Side-chain preferences of a minibinder against a LiaF-like domain protein

The target is the cell wall-active antibiotics response LiaF-like C-terminal domain-containing protein of Sphaerimonospora thailandensis. The sequence used here may represent one domain of it.

Target sequence: MNGIPKKTGRFVWHPVGAVQIGDYAVSVGEGRLDLSDLALGPGARVRFNASVSVGQLTVIVPATARVEVHGYARLGEVKIGHRVEDGTGVRFDRVLEPEVTGTSDAPTIELHVRAGIGDVEVRPAA

The site spans strands and loops that mix glycines with nonpolar, polar and charged side chains. Facing it is a helical minibinder of 77 residues.

Starting design: NPNETEEEREFRKRVLRAVVNRLPRKAQAPFALLENYGEVEFTEEDDRELEEMRREFPGEIRRARREVIREVARALQ

Computed backbone of the complex, before any changes:
């Protein structure tokens, strides 16, 4: 009856095109933003904002894109690639380069990830 | 959290309150503010207060983080 609020739960998002670029938020729970199939043209630049107030957030980024990650956690952990920072008021900014050679006009994803209490992970697709 | 409804905020606060209630009694009063720490915007005073709690109760802050994860999992069943 008075059920779980809408942004509470386990969410998985798979944006593939331009109309799905934007903001993704979880109030309480777990979020997974899978950008591995996002269609981006050469030299394109797009911005994603993803957040979780309480819980965990994972963002999977395509290996073919340059990803500018701006990570923040009020209390918890921010992991970007193989680097991790944890504590209180964590700010952790990092650029993930594309894994393929000769990608000087690779698309760029500007990625802002935030957690209130909890963990954020940003990792490349396998 | 942008666009969080009042209902969503109240549920989040209830989850955090349950976490605080599971901490040792001496940590419950200092950690009562966790109820509001689900927001990604904190004041400078909130940040200072959280750092003091972390310094004084390092094990309890780590336990609170794990209990949040457990409460979220329980709430989603």
């Amino acid at each position: 009856m008075n059920g779980i609020p809408k942004k509470t739960g386990r969410f998985v998002w798979h944006p593939v095109g331009a109309v799905q670029i934007g903001d993704y938020a979880v109030s309480v729970g777990e979020g997974r933003l899978d950008l591995s199939d996002l269609a981006l043209g050469p030299g394109a630049r797009v911005r994603f904002n993803a957040s979780v107030s309480v819980g965990q957030l994972t963002v999977i980024v395509p290996a073919t894109a340059r990803v500018e990650v701006h990570g923040y956690a009020r209390l918890g952990e921010v992991k970007i690639g193989h680097r991790v920072e944890d504590g209180t008021g964590v700010r952790f900014d990092r650029v993930l380069e594309p894994e393929v050679t000769g990608t000087s006009d690779a698309p760029t994803i500007e990625l802002h990830v935030r957690a209130g209490i909890g963990d954020v992970e940003v990792r490349p697709a396998a | 959290n942008p666009n969080e409804t009042e209902e969503e905020r109240e549920f989040r606060k209830r989850v955090l309150r349950a976490v605080v209630n599971r901490l040792p009694r001496k940590a419950q009063a200092p950690f009562a503010l966790l109820e509001n720490y689900g927001e990604v915007e904190f004041t400078e005073e909130d940040d200072r207060e959280l750092e003091e709690m972390r310094r004084e109760f390092p094990g309890e802050i780590r336990r609170a983080r794990r209990e949040v994860i457990r409460e979220v999992a329980r709430a989603l069943q």

The binder's first helix lies against target P5, K7, V28 and V54, the loop after its second helix reaches target R74 and I117, and its third helix runs from target T88 past L75 to T8. All structures and binding outcomes described here are computational estimates, and none has been measured. Each candidate is made from, and compared with, the best binder so far, called the parent.

The first candidate combines F11K, I61W and V72W. In the parent, F11 rests on target P5, T8 and V28, I61 on target L75, and V72 on target V28. The result is a large predicted loss, with no reliable bound structure. A charge in a nonpolar contact or crowding by the tryptophans could be responsible.

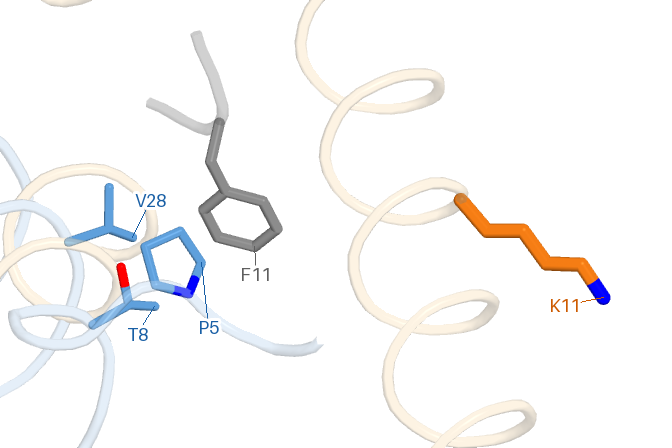
F11K is overlaid on the parent's pose near target P5, T8 and V28, with the old side chain gray, the new one orange and target residues blue. In every panel, a dashed line is a polar contact in that particular model; the text goes by what most predictions agree on, which may be fewer bonds.

E8Q neutralizes a first-helix glutamate that lies against target P5 and K7, forming a salt bridge with the lysine and a hydrogen bond to its backbone. The edit is predicted to be harmful. Its contacts are uncertain, but glutamine has nearly the same shape, which suggests that the charge matters here.

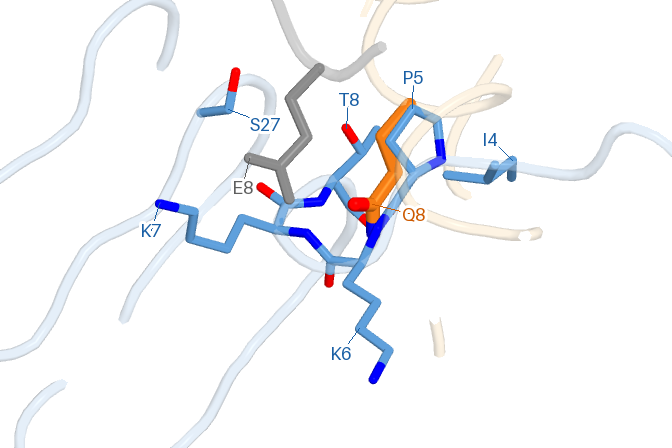
E8Q is overlaid on the parent's pose beside target P5 and K7.

E7G, F11L and R54E come together. E7 grazes target P5, F11 covers target P5, T8 and V28, and R54 in the third helix meets target G87 and T88. The calculation disfavors the set and cannot place it with confidence. Glycine may loosen the helix, although the smaller leucine or the reversed charge could also contribute.

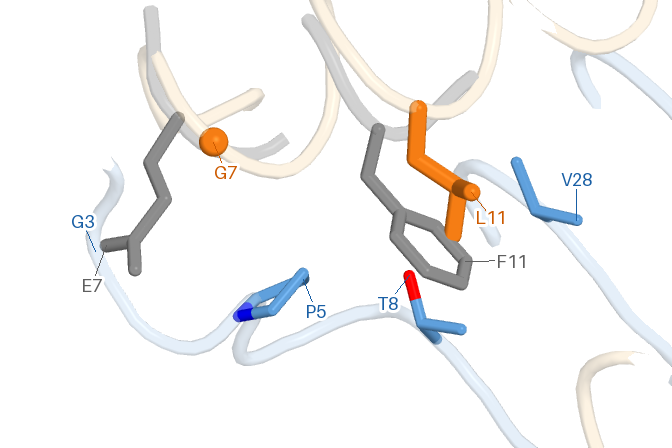
F11L and E7G are shown with target P5, T8 and V28.

E8Y, D47Y and E51H replace three acids: E8 pairs with target K7, D47 pairs with target R74, and E51 hydrogen-bonds to target T88. Together the edits are expected to reduce affinity. No dependable pose emerges, but tyrosine cannot reproduce either salt bridge, which is a plausible cause.

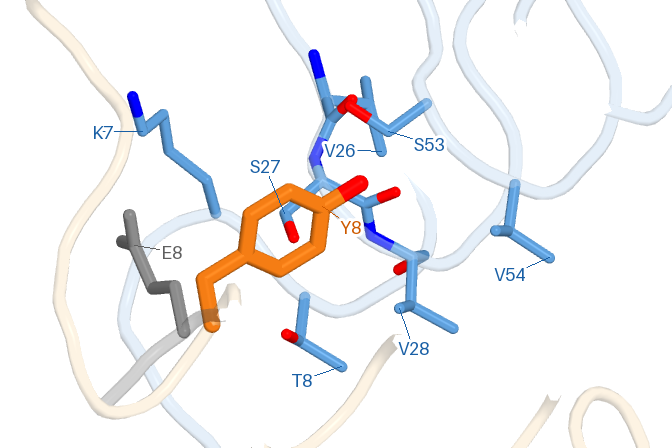
E8Y is overlaid on the parent's pose near target K7, S27 and V28.

F11T alone removes the ring that sits on target P5, T8 and V28. This is a predicted loss, and the binder's placement becomes uncertain. Threonine is probably too short and polar to cover that patch, and it is also a poor helix former.

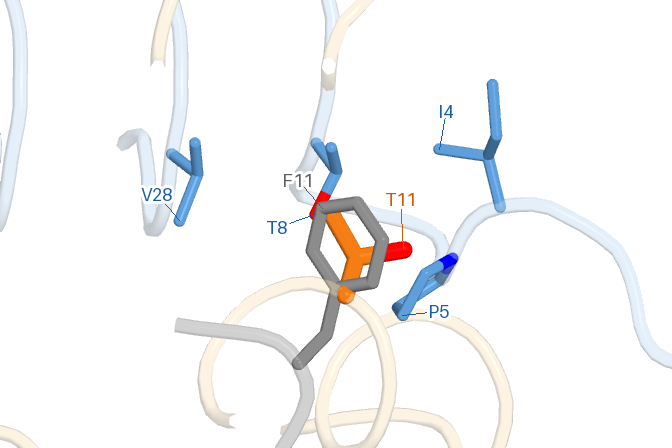
F11T is overlaid on the parent's pose by target P5, T8 and V28.

In the second helix, L34F enlarges a leucine that only brushes target L75 and I117. It is disfavored by the calculation. The ring may not fit the available space, though there is no trustworthy pose to explain the result.

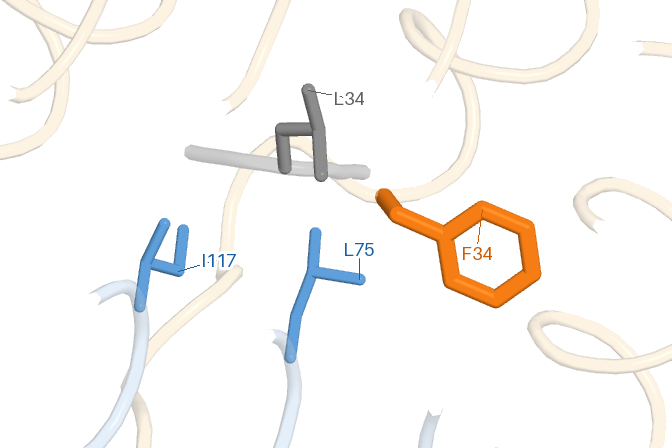
L34F is shown with target L75 and I117.

The next candidate carries N3Y, E7N and F11M. N3 makes a backbone hydrogen bond with target K7, E7 skims target P5, and F11 occupies its patch at target P5, T8 and V28. The combination is predicted to be harmful and leaves the interface unresolved. Flexible methionine may substitute poorly for a flat ring, but its effect is not isolated.

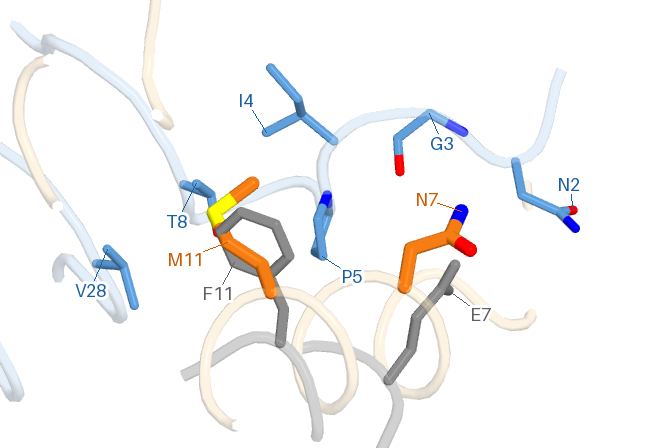
F11M and E7N are overlaid on the parent's pose near target P5, T8 and V28.

G38E adds a side chain to a loop glycine in faint contact with target S53, V54, G116 and I117. Affinity is expected to fall, and no convincing complex is obtained. The loop may need glycine's backbone freedom, or a carboxylate may be unwelcome beside this largely nonpolar surface.

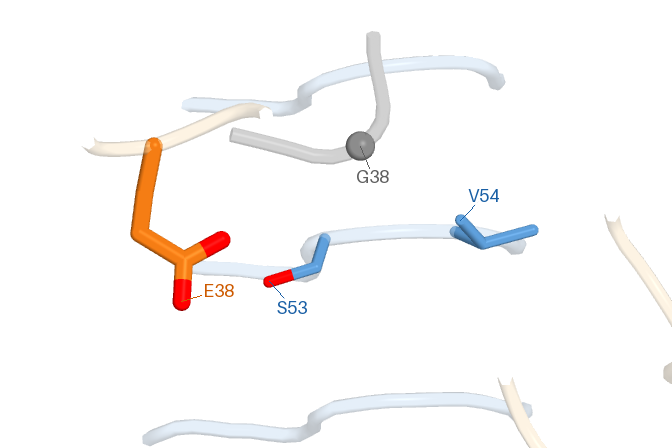
G38E is overlaid on the parent's pose beside target S53 and V54.

F42L, L50F and I61L exchange nonpolar residues for one another. F42 leans on target R74, L50 on target R74 and T88, and I61 on target L75. A predicted loss follows, without a well-defined pose. Since all three stay hydrophobic, shape probably matters at one or more of them.

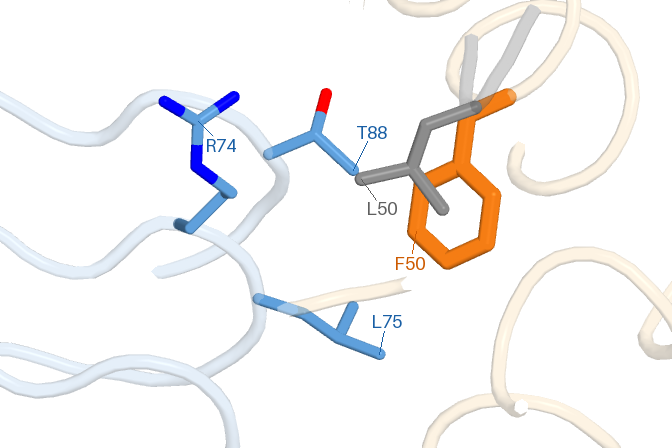
L50F is shown with target R74, L75 and T88.

N1H, E4Q and R12A alter the amino-terminal region. N1 lightly touches target K7 and A25, E4 hydrogen-bonds to target S27, and R12 lies across target V28 and V54. The calculation disfavors this candidate, and its contacts cannot be assigned. Removing arginine's long chain from the valines is one possible cost.

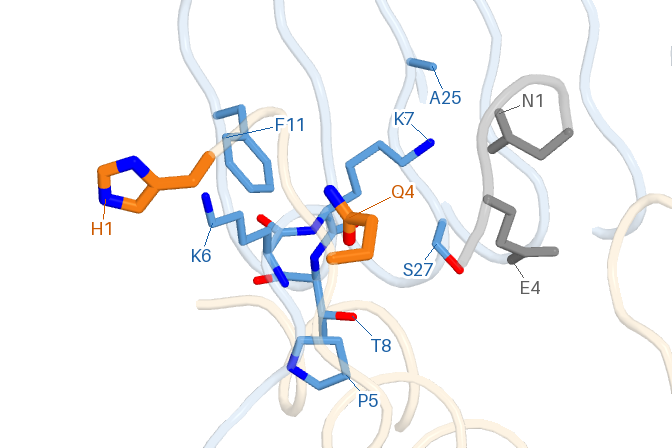
E4Q and N1H are overlaid on the parent's pose near target K7, A25 and S27.

E7A, A75L and L76S act near both ends of the binder. E7 and A75 have marginal contact with target P5 and I4, respectively, while L76 sits against target T8 and G9. These edits are expected to reduce affinity. The pose is unreliable, but serine would plausibly give up the packing that leucine supplies.

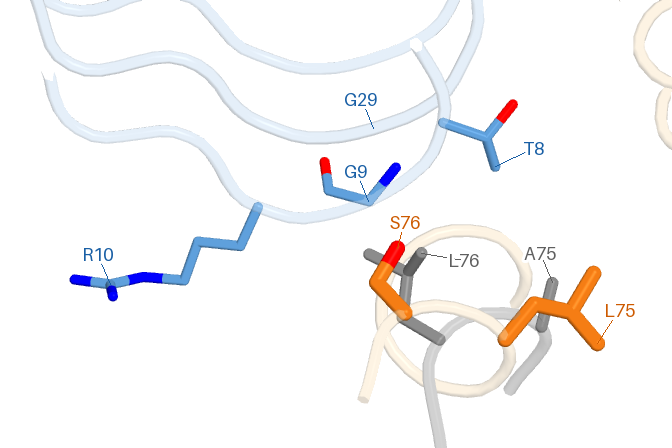
L76S and A75L are shown with target T8, G9 and R10.

N1P, Y37W and P58K are also made on the starting design. N1 grazes target K7 and A25, the loop residue Y37 contacts target I117, and P58 in the third helix has no steady partner. The outcome is a large predicted gain, and this candidate becomes the parent. P1 now meets target S53, W37 spreads over target S53, R74, G116 and I117, and K58 forms a salt bridge with target D86. Elsewhere, F11 gains target I4, R54 gains target L75 and R62 pairs with target E77, while R12 loses target V28 and L76 loses target G9. The broader ring, the new charge pairs and the removal of a proline from a helix could all help, and no single edit can be credited.

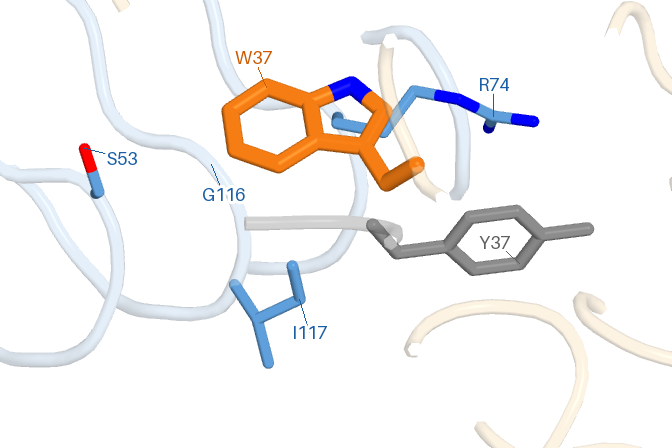
Y37W is shown with target S53, R74, G116 and I117.

On this parent, F11A, L16H and L76I change residues that contact the target at I4, P5 and V28, at V54 and I117, and at I4 and T8, respectively. They are predicted to be very harmful, and the binder can no longer be placed reliably. Removing the ring and putting polar histidine against aliphatic residues are both likely costs.

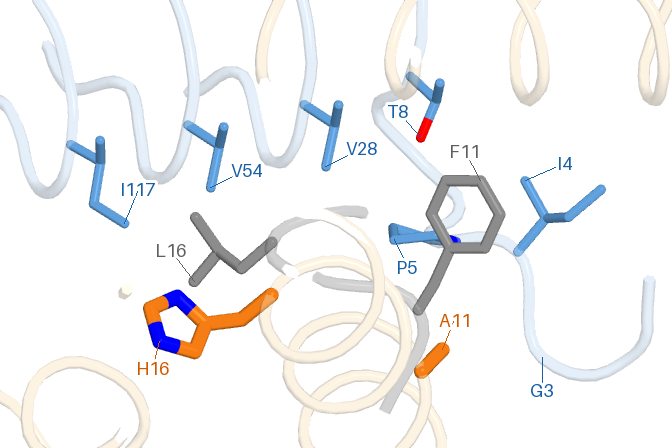
F11A and L16H are shown with target P5, V28, V54 and I117.

F11Y, L50V and I69T follow. F11 lies on target I4, P5 and V28, L50 on target L75 and T88, and I69 on target G29 and V54. The calculation strongly disfavors the combination. Y11 keeps target I4 and P5 but trades V28 for T8, while V50 and T69 scarcely reach the target. Thinner packing along the third helix may explain the loss, perhaps together with the added hydroxyl on the ring.

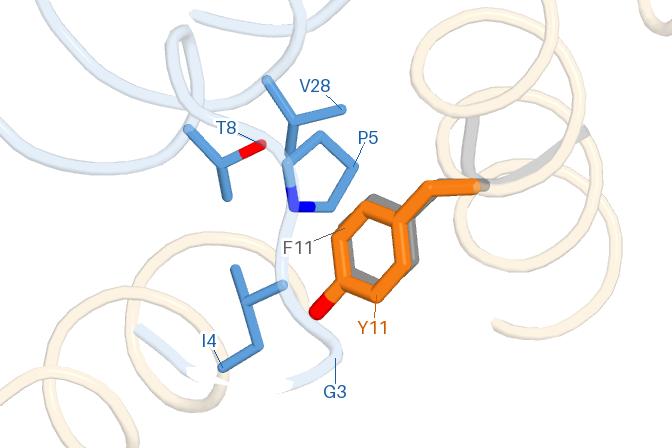
F11Y is shown with target I4, P5, T8 and V28.

R54Y replaces an arginine that now lies against target L75, D86 and G87 and forms a salt bridge with that aspartate. The edit is predicted to be helpful and is carried forward. Y54 keeps those neighbors, adds target G76 and hydrogen-bonds to target D86, while binder L34 settles against target L75. Glycines leave the strand backbone exposed, so a flat ring with a polar tip probably suits this surface well enough to offset the lost salt bridge.

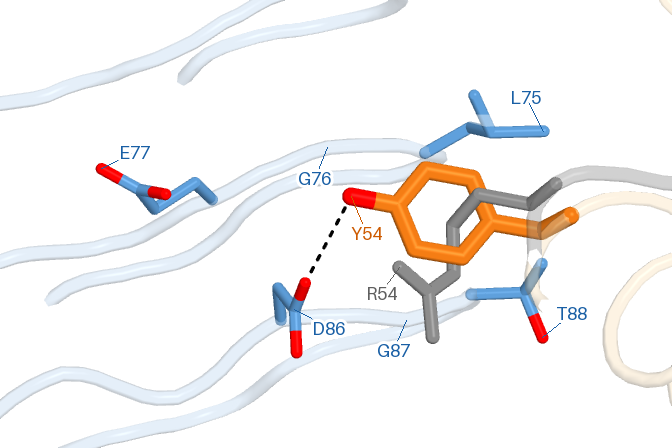
R54Y is shown with target L75, G76, D86 and G87.

N3G, R65I and A73I are introduced together. N3 only brushes target K7 in this parent, R65 contacts target V54 and G118 and pairs with target D119, and A73 has no consistent contact. The set is expected to enhance affinity, and all three edits pass into the parent. G3 makes no steady contact, I65 rests on target I117, and I73 reaches target G9, R10 and E30. Binder R66 takes over the salt bridge with target D119, although binder F31 loses target L75. The gain may come from extending nonpolar packing while that acid stays paired, but the edits' shares are unknown.

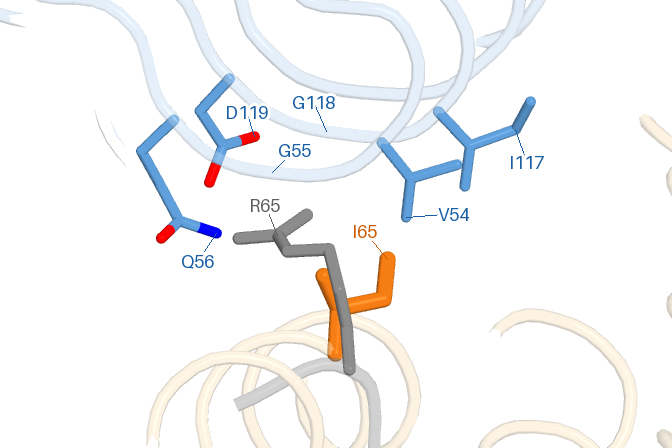
R65I is shown with target V54, I117, G118 and D119.

D47T, Y54N and I69Y all fall in the third helix. D47 pairs with target R74, Y54 covers target L75, G76, D86 and G87, and I69 fits against target G29, E30, V54 and G55. The predicted loss is large. T47 merely grazes target T88, N54 retains only target L75, and Y69 loses target V54. Binder R70 gains a salt bridge with target E30, but binder R66 loses its own with target D119. Lost charge pairs and reduced coverage of the strands probably both contribute.

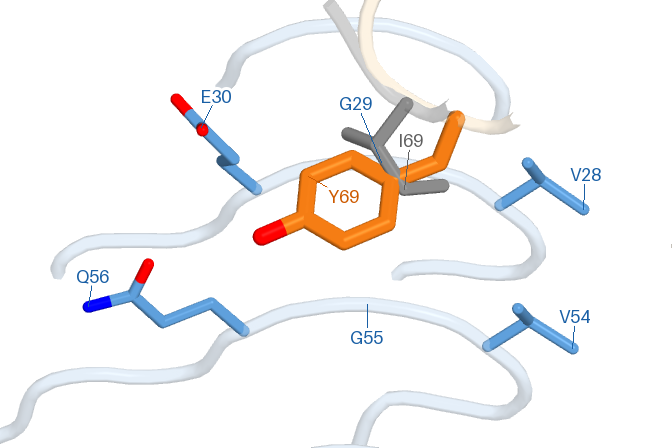
I69Y is shown with target G29, E30, V54 and G55.

W37M replaces the loop tryptophan that contacts target R74, G116 and I117. It is predicted to be harmless but brings no clear gain, so the parent keeps W37. M37 touches the same residues, although binder E51 loses its hydrogen bonds to target T88. A long nonpolar side chain therefore seems sufficient here, even without a ring.

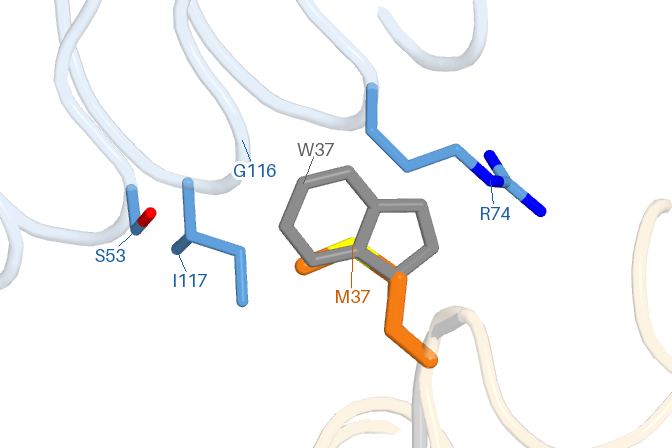
W37M is shown with target R74, G116 and I117.

The best design overall carries N1P, N3G, Y37W, R54Y, P58K, R65I and A73I. It has a confidently modelled interface and represents a large predicted gain over the start.

Final design: PPGETEEEREFRKRVLRAVVNRLPRKAQAPFALLENWGEVEFTEEDDRELEEMYREFKGEIRRAIREVIREVIRALQ

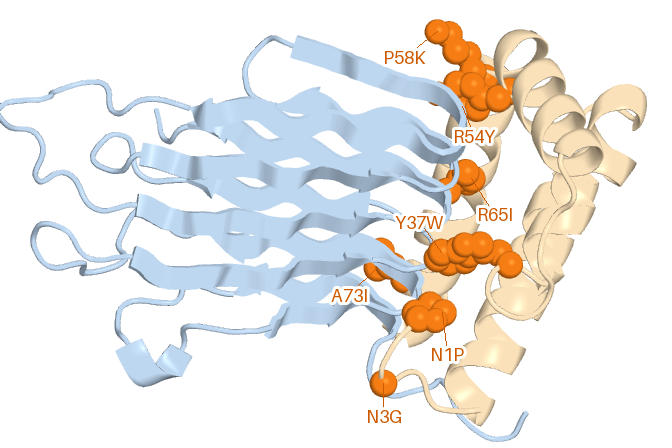
The final complex shows the target in pale blue and the binder in pale orange, with side chains that differ from the start as orange spheres.

Against this target, the predictions favor broad nonpolar contact bordered by complementary charges. In the first helix, they favor F11 over target I4, P5, T8 and V28, with L16 against target V54 and I117. Every candidate that replaces F11 is disfavored, although only threonine is tested alone. Binder position 37 accepts tryptophan or methionine beside target R74 and I117, and position 54 does better with tyrosine than arginine over target G76 and G87. Isoleucines at binder positions 65, 69 and 73 continue the packing, on evidence from combined edits.

Around these contacts, the favored design sets D47 against target R74, E51 against target T88, and K58, R62 and R66 against the target acids D86, E77 and D119. Single edits to the starting design argue against neutralizing E8, enlarging L34 to phenylalanine or putting glutamate at G38. The combined edits suggest, less directly, avoiding smaller or more polar residues at the established nonpolar contacts.